A nanobody against an Aeromonas DsbE family protein

The starting design was a nanobody that sat against several strands, nearby loops and a helical patch of its target, a DsbE family thiol:disulfide interchange protein from Aeromonas. All structures and binding outcomes here are computed predictions, with no experimental measurements behind them. Residues are numbered sequentially along each chain, not by an antibody scheme.

Target: LKGVPFVLNVWASWCPNCRAEHPLLAELAGTVPLYGLNYRDKGEAARAWLELAGNPYRAVLADPDGRLALELGVYGTPETYLFDADGTLLTRHTGELTKEVWQRQFAPLLA

Starting nanobody: EVQLVESGGGVVQPGGSLRLSCVASRITVSESFMAWYRQTPGNQRDWLATIFPGGDTVYADSVKGRFTVSRDNAKNTVYLQMNSLRPEDTALYYCRDILLSYWGQGTLVTVSS

Backbone model:
């Protein structure tokens, strides 16, 4: 691994499974750099959700029209990507992130 | 279309310094994962440093302590400050949006006595 890897989490305030994984994201924010891609969402709604639930992201990239998601090949929410600092994709998970998925699929790449 | 334009390369003596610039259009550098790479003839491009959305930075071991990446959001520009330059730093230097894989055309740095 070159440098410090980072996580990109694709989410939206209207997405129930995104809200379901939020507590795990809050835990992970202390262990790995975590960034959000706010997919096809209204900024006011996104901010309101993060104010209510806590903001685990170091930064949130707004993608109200889904253009960034399209370029990345994202089909929906939630999706979680692990990148090396040089932009190499190490692994991805489509759907709700769980502690089991994290421990099996992501954590070994960070050890 | 995204366009990244590097500048600031030139010829410098060992121990000298240069600052490279990367001006971006059609992306916002403060909301992007921007990185610097370098390439010598016949070799792959080597990653040097990344500046993250929010301003955090990481560096390759080979340049840590000598190179500093930064940005000026008002000018939509990313910089690479290179200090204590060595002949082995001679290379074509590129900036890149690493998430979307857009590259600039490069700027040449030559370190020679």
């Amino acid at each position: 691994l070159k440098g410090v890897p980072f996580v990109l989490n694709v989410w939206a305030s209207w997405c129930p499974n995104c809200r379901a994984e939020h507590p795990l994201l809050a835990e992970l924010a202390g262990t790995v750099p975590l960034y959000g891609l706010n997919y096809r969402d209204k900024g006011e709604a996104a901010r309101a959700w993060l104010e209510l639930a806590g903001n685990p992201y170091r930064a949130v990239l707004a993608d109200p029209d889904g253009r960034l998601a399209l370029e990345l090949g994202v089909y929906g929410t939630p999706e979680t990507y692990l990148f090396d600092a040089d932009g190499t994709l190490l692994t991805r998970h489509t759907g709700e992130l769980t502690k089991e998925v994290w421990q099996r699929q992501f954590a070994p790449l960070l050890a | 279309e995204v366009q990244l334009v590097e500048s600031g390369g030139g010829v410098v003596q060992p121990g000298g310094s240069l600052r490279l610039s990367c001006v971006a259009s059609r992306i916002t550098v403060s909301e992007s994962f921007m990185a610097w790479y370098r390439q010598t003839p016949g070799n792959q491009r080597d990653w040097l440093a990344t500046i993250f959305p929010g301003g955090d930075t990481v560096y390759a071991d080979s340049v840590k302590g000598r190179f500093t990446v930064s940005r000026d959001n008002a000018k939509n520009t990313v910089y690479l400050q290179m200090n204590s330059l060595r002949p082995e730093d001679t290379a074509l230097y590129y900036c890149r949006d690493i998430l979307l894989s857009y590259w600039g055309q490069g700027t040449l740095v030559t370190v020679s006595s």

The binder's Phe33 in CDR1 and Phe52 in CDR2 lay against the target's strand residues Phe6 and Tyr35, while its Asp56 formed a salt bridge with target Arg58. In CDR3, Leu99 touched target Phe83 and Leu100 met the helical patch. Framework residues Tyr37 and Trp47 reached the target's loops. Each round changed the binder, and was compared with the template, the best design so far.

Round 1 made Val58Asn in CDR2, and the design ranked lower. Valine had rested on target Val4. Asparagine kept that contact, reached Gly3 and hydrogen-bonded to the Val4 backbone. Elsewhere, however, the binder's Thr50 lost its hydrogen bond to the target's Ala85 backbone, and its Trp47 and Ile98 lost some packing, which may have outweighed the gain.

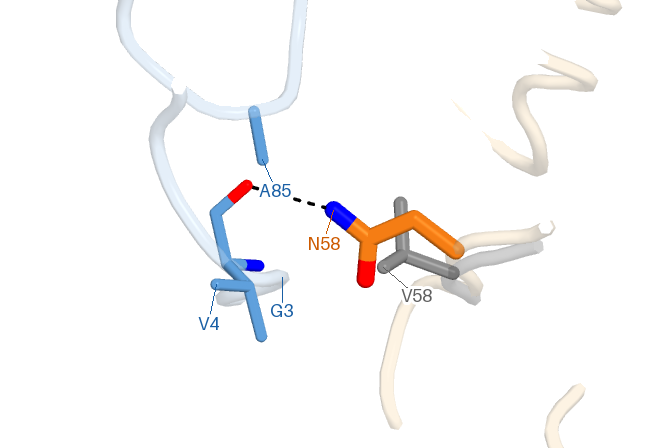
Val58Asn beside target Gly3, Val4 and Ala85, with the old side chain gray, the new one orange and target residues blue. Here and below, any dashes link polar atoms that lie close in one sampled model; only those that persist from model to model count as bonds in the text.

Round 2 tried Phe52Met, and predicted affinity was far lower. The aromatic ring had lain against target Phe6 and Tyr35, and with methionine no reliable binding pose emerged. A flexible chain probably could not replace that flat face.

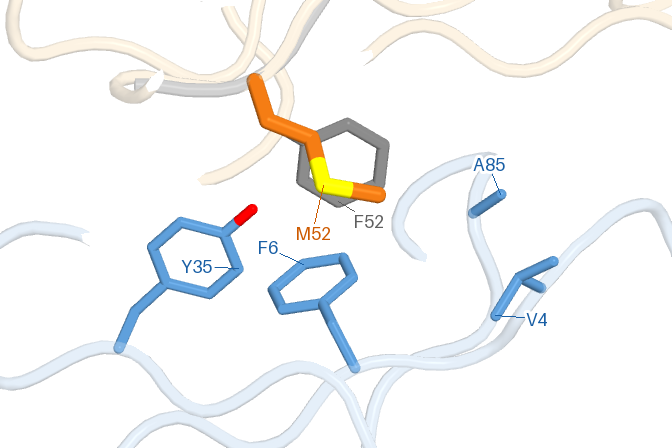
Phe52Met laid onto the template's pose, near target Phe6 and Tyr35.

With Phe52Leu in round 3, the design ranked far lower, again without a dependable pose. Leucine is hydrophobic but shorter and branched, suggesting that target Phe6 and Tyr35 needed a particular shape as well as a nonpolar partner.

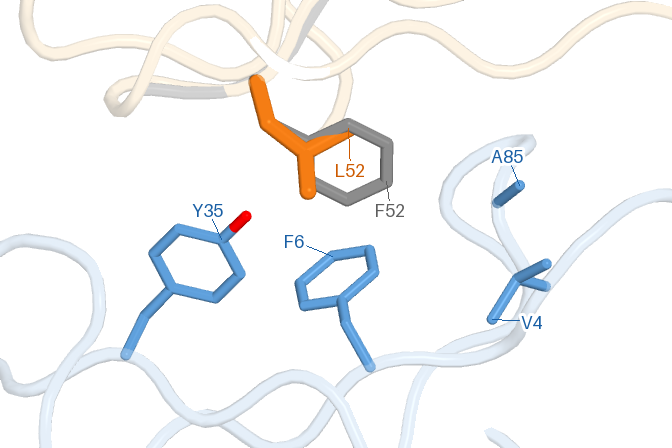
Phe52Leu laid onto the template's pose, near target Phe6 and Tyr35.

Round 4 introduced Tyr102Leu in CDR3, which was predicted to bind more tightly. Tyrosine had hydrogen-bonded to Glu71 in the target's helix, whereas leucine made no lasting contact. The binder's Leu99 gained target Leu68, while its Trp47 and Ile98 gave up some packing. CDR3 may have settled better, though the contacts did not clearly explain the gain. This became the template.

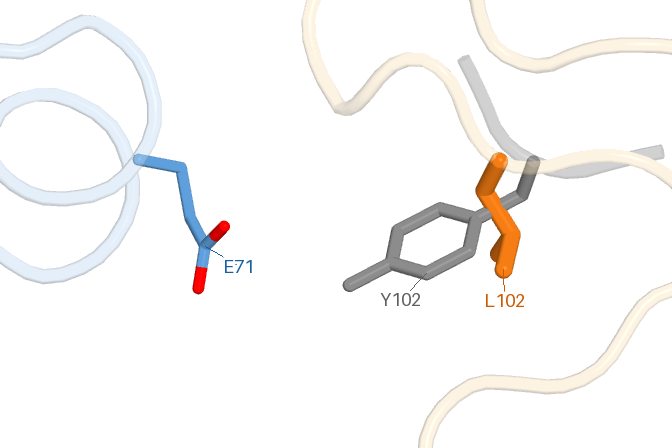
Tyr102Leu beside target Glu71.

Leu100Arg, in round 5, ranked higher and was carried forward. Leucine had touched target Leu68 and Glu71; arginine retained only Leu68, and the binder's Val58 picked up target Ala85. Arginine can pack with its long stem while leaving its charge in water. A positive charge near Glu71 might also have helped, but no salt bridge appeared.

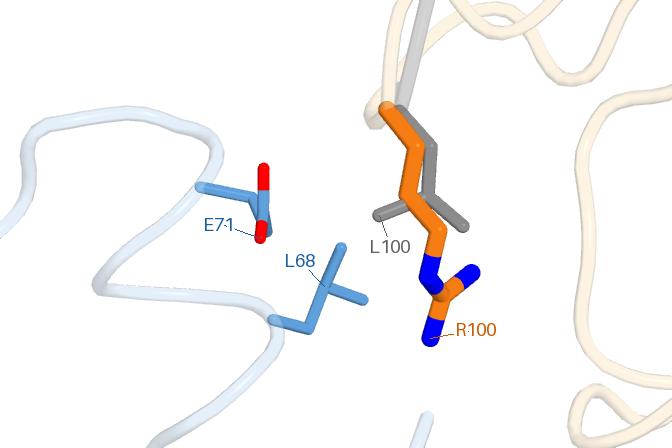
Leu100Arg beside target Leu68 and Glu71.

In round 6, Leu99Gly was predicted to bind far more weakly. Leucine had fitted among the target's Leu8, Leu68 and Phe83, where strands meet helix, and glycine left the complex without a convincing pose. Removing the side chain probably emptied this hydrophobic pocket and may have loosened CDR3.

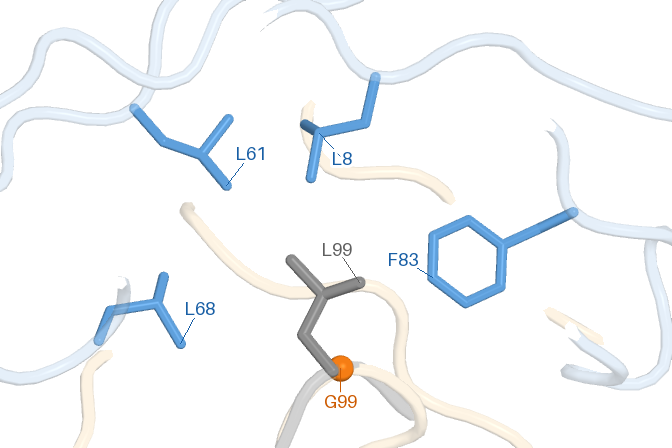
Leu99Gly laid onto the template's pose, among target Leu8, Leu61, Leu68 and Phe83.

Round 7 combined Phe33Met, Val58Asn and Ser101Gly, and predicted affinity was higher. Met33 kept target Phe6 and Tyr35 but gave up Leu61. Asn58 again hydrogen-bonded to the target's Val4 backbone, while the binder's Thr50 again lost its bond to target Ala85. Position 101 had no steady contact before or after. No single change could be credited, particularly as Val58Asn alone had ranked lower on the starting design. All three entered the template.

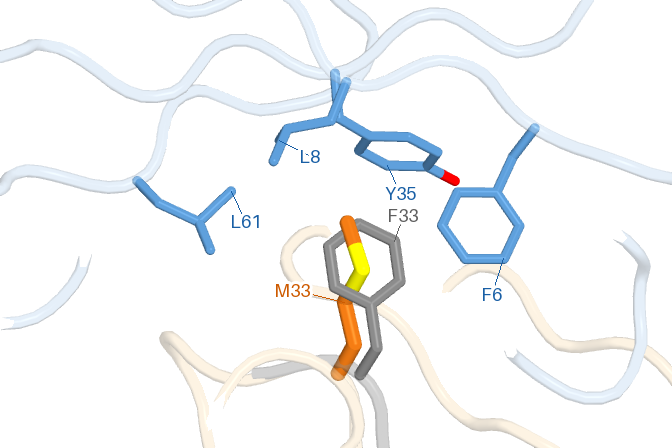
Phe33Met beside target Phe6, Leu8, Tyr35 and Leu61.

Pro53Lys, Ile98Leu and Leu99His, made together in round 8, ranked far lower. In the template, Pro53 touched target Leu61, Ile98 touched Gly87, and Leu99 nestled among Leu8, Leu68, Leu72 and Phe83. The variant could not be placed reliably. A polar histidine in that pocket was a plausible cause, but so was trading a rigid proline for a charged lysine.

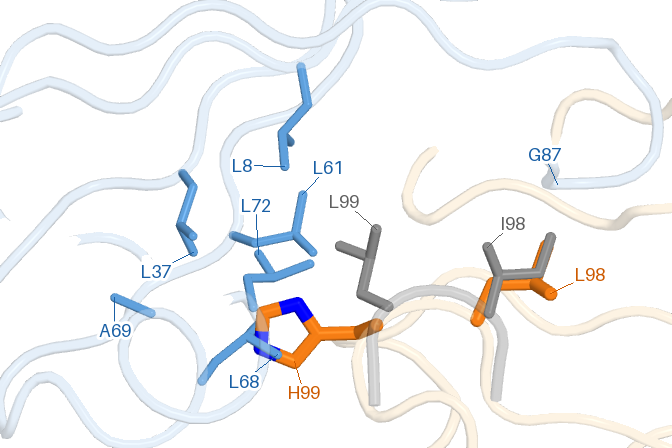
Leu99His and Ile98Leu laid onto the template's pose, near target Leu8, Leu68, Leu72 and Gly87.

Round 9 brought Asp56Tyr, Arg96Thr and Leu99Ile, and predicted affinity was much lower, with no trustworthy pose. The changes removed the charge paired with target Arg58, shortened a residue that grazed target Asp86 and Gly87, and reshaped the side chain in the pocket. This round alone could not divide the blame.

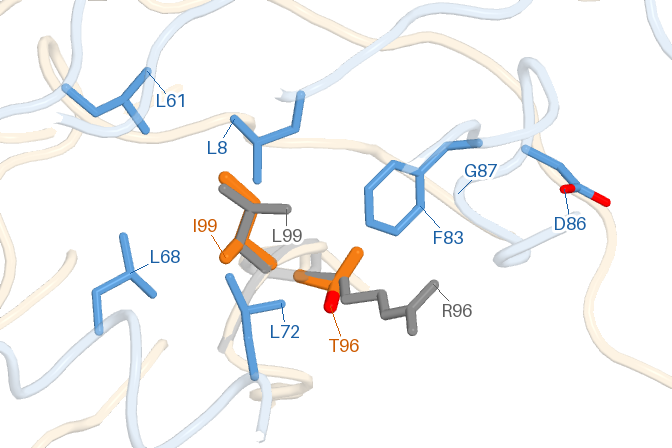
Leu99Ile and Arg96Thr laid onto the template's pose, near target Leu8, Leu68, Phe83, Asp86 and Gly87.

Round 10 tested Phe52Trp, which ranked far lower and yielded no convincing pose. Tryptophan offered an aromatic face to target Phe6 and Tyr35, but a larger one. Together with methionine and leucine, it suggested that this site depended on phenylalanine's size and shape.

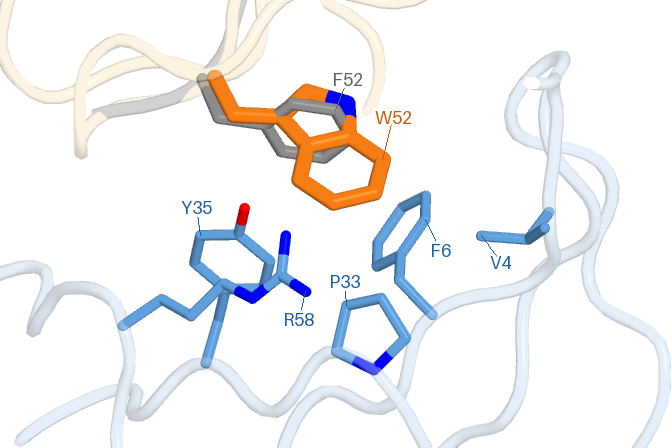
Phe52Trp near target Val4, Phe6, Pro33, Tyr35 and Arg58.

Leu99Ile on its own, in round 11, was predicted to bind more weakly. Isoleucine kept target Leu68, Leu72 and Phe83 but lost Leu8. Branching closer to the backbone, it apparently reached less deeply into the pocket. The drop was smaller than in round 9, implying that the other changes there had added to the loss.

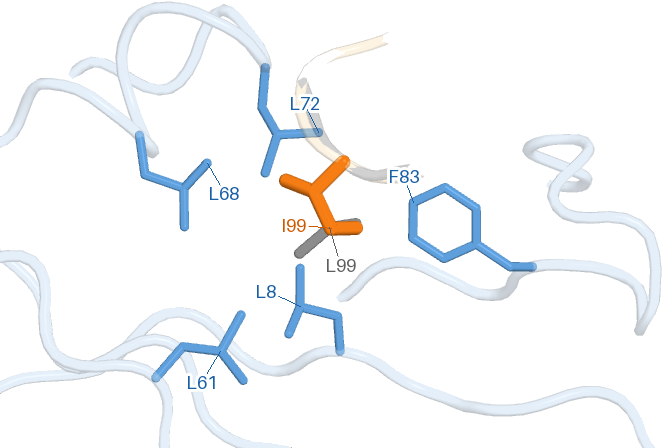
Leu99Ile among target Leu8, Leu61, Leu68, Leu72 and Phe83.

For Asp56Lys in round 12, predicted affinity was far lower, and no pose could be assigned with confidence. Aspartate had paired with target Arg58, so lysine presumably replaced attraction with repulsion.

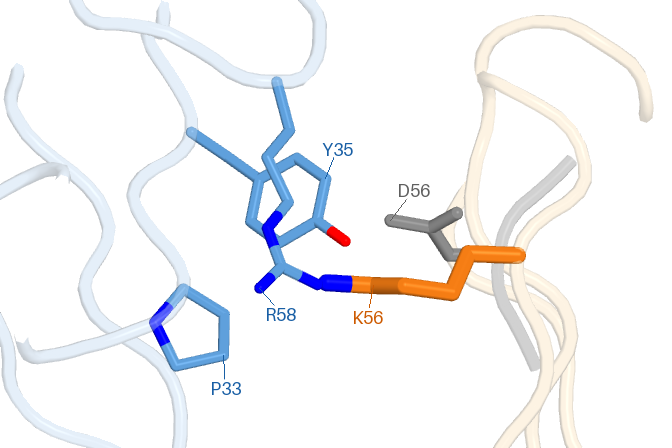
Asp56Lys laid onto the template's pose, near target Pro33, Tyr35 and Arg58.

Round 13 made Asp56Leu, and the design ranked far lower. Leucine found no steady partner and the binder shifted, its Asn58, Leu99 and Arg100 losing target Val4, Leu72 and Leu68, respectively. Since a neutral residue also fared badly, the salt bridge itself probably helped hold the binder in place.

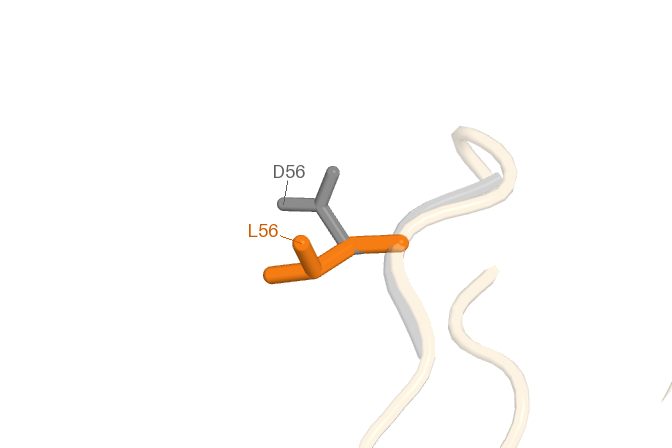
Asp56Leu with the old binder laid onto the new pose, and no target residue close enough to be drawn.

The Thr50Ser variant of round 14 ranked lower. Both side chains only brushed target Ala85, and the binder's Asp56 even gained a hydrogen bond to target Tyr35. The contacts left the result unexplained, though threonine's methyl group may have supported the binder's own structure.

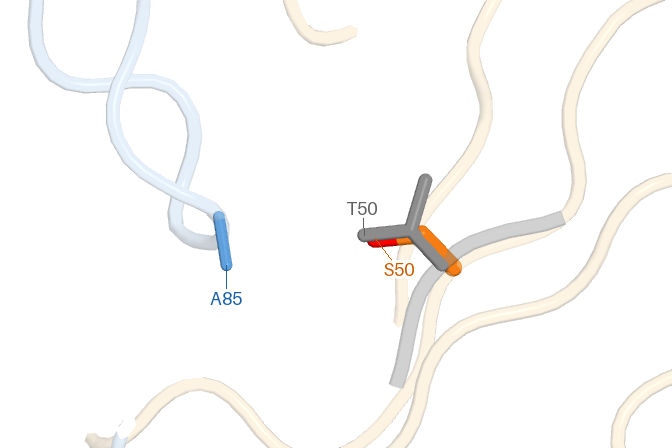
Thr50Ser beside target Ala85.

Round 15 changed Arg96Gly, and the design was predicted to bind more weakly. Arginine had lightly touched target Asp86 and Gly87, while glycine made no lasting contact. Losing a positive charge near Asp86, or adding flexibility at the base of CDR3, could have been responsible.

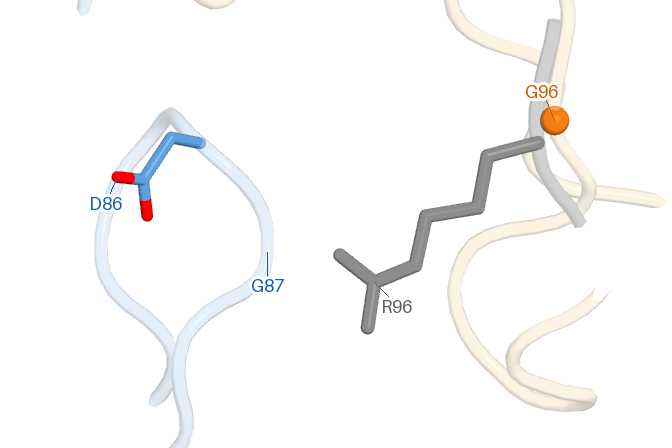
Arg96Gly beside target Asp86 and Gly87.

In round 16, Leu99Glu ranked far lower, without a credible pose. It put a carboxylate where leucine had packed among target Leu8, Leu68, Leu72 and Phe83. Burying a charge among nonpolar side chains is costly, which likely explained the loss.

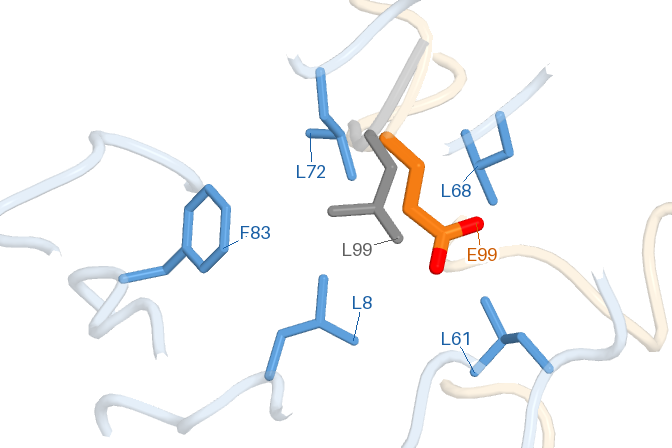
Leu99Glu laid onto the template's pose, among target Leu8, Leu61, Leu68, Leu72 and Phe83.

The best design overall was the template from round 7, carrying Phe33Met, Val58Asn, Leu100Arg, Ser101Gly and Tyr102Leu. It ranked far higher than the start, and its interface was predicted with confidence.

Final nanobody: EVQLVESGGGVVQPGGSLRLSCVASRITVSESMMAWYRQTPGNQRDWLATIFPGGDTNYADSVKGRFTVSRDNAKNTVYLQMNSLRPEDTALYYCRDILRGLWGQGTLVTVSS

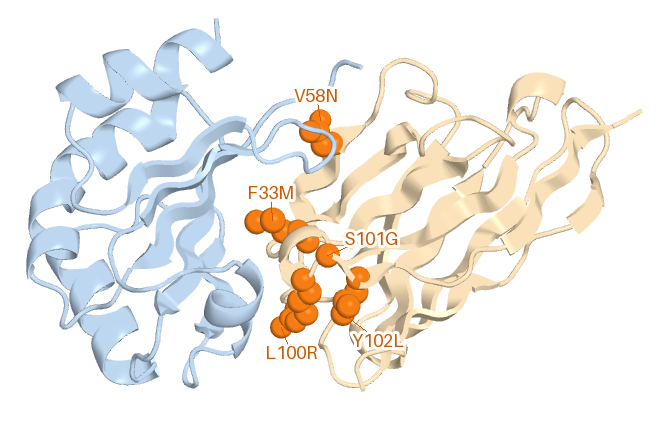
The final complex, with the target pale blue, the binder pale orange and side chains that differ from the start as orange spheres.

Against this target, the predictions favored a binder anchored at three positions: phenylalanine at 52 against target Phe6 and Tyr35, aspartate at 56 paired with target Arg58, and leucine at 99 in the pocket of target Leu8, Leu68, Leu72 and Phe83. Around these, they favored keeping Thr50 and Arg96, with arginine at 100 beside the target's helix and leucine over tyrosine at 102. Met33, Asn58 and Gly101 were supported only as a group. The binder's Tyr37 and Trp47 remained against the target's loops but were never varied. The predictions argued against altering the ring at 52, removing or reversing the charge at 56, and emptying, charging or even subtly reshaping the side chain at 99. An extra hydrogen bond was not by itself a sign of higher predicted affinity.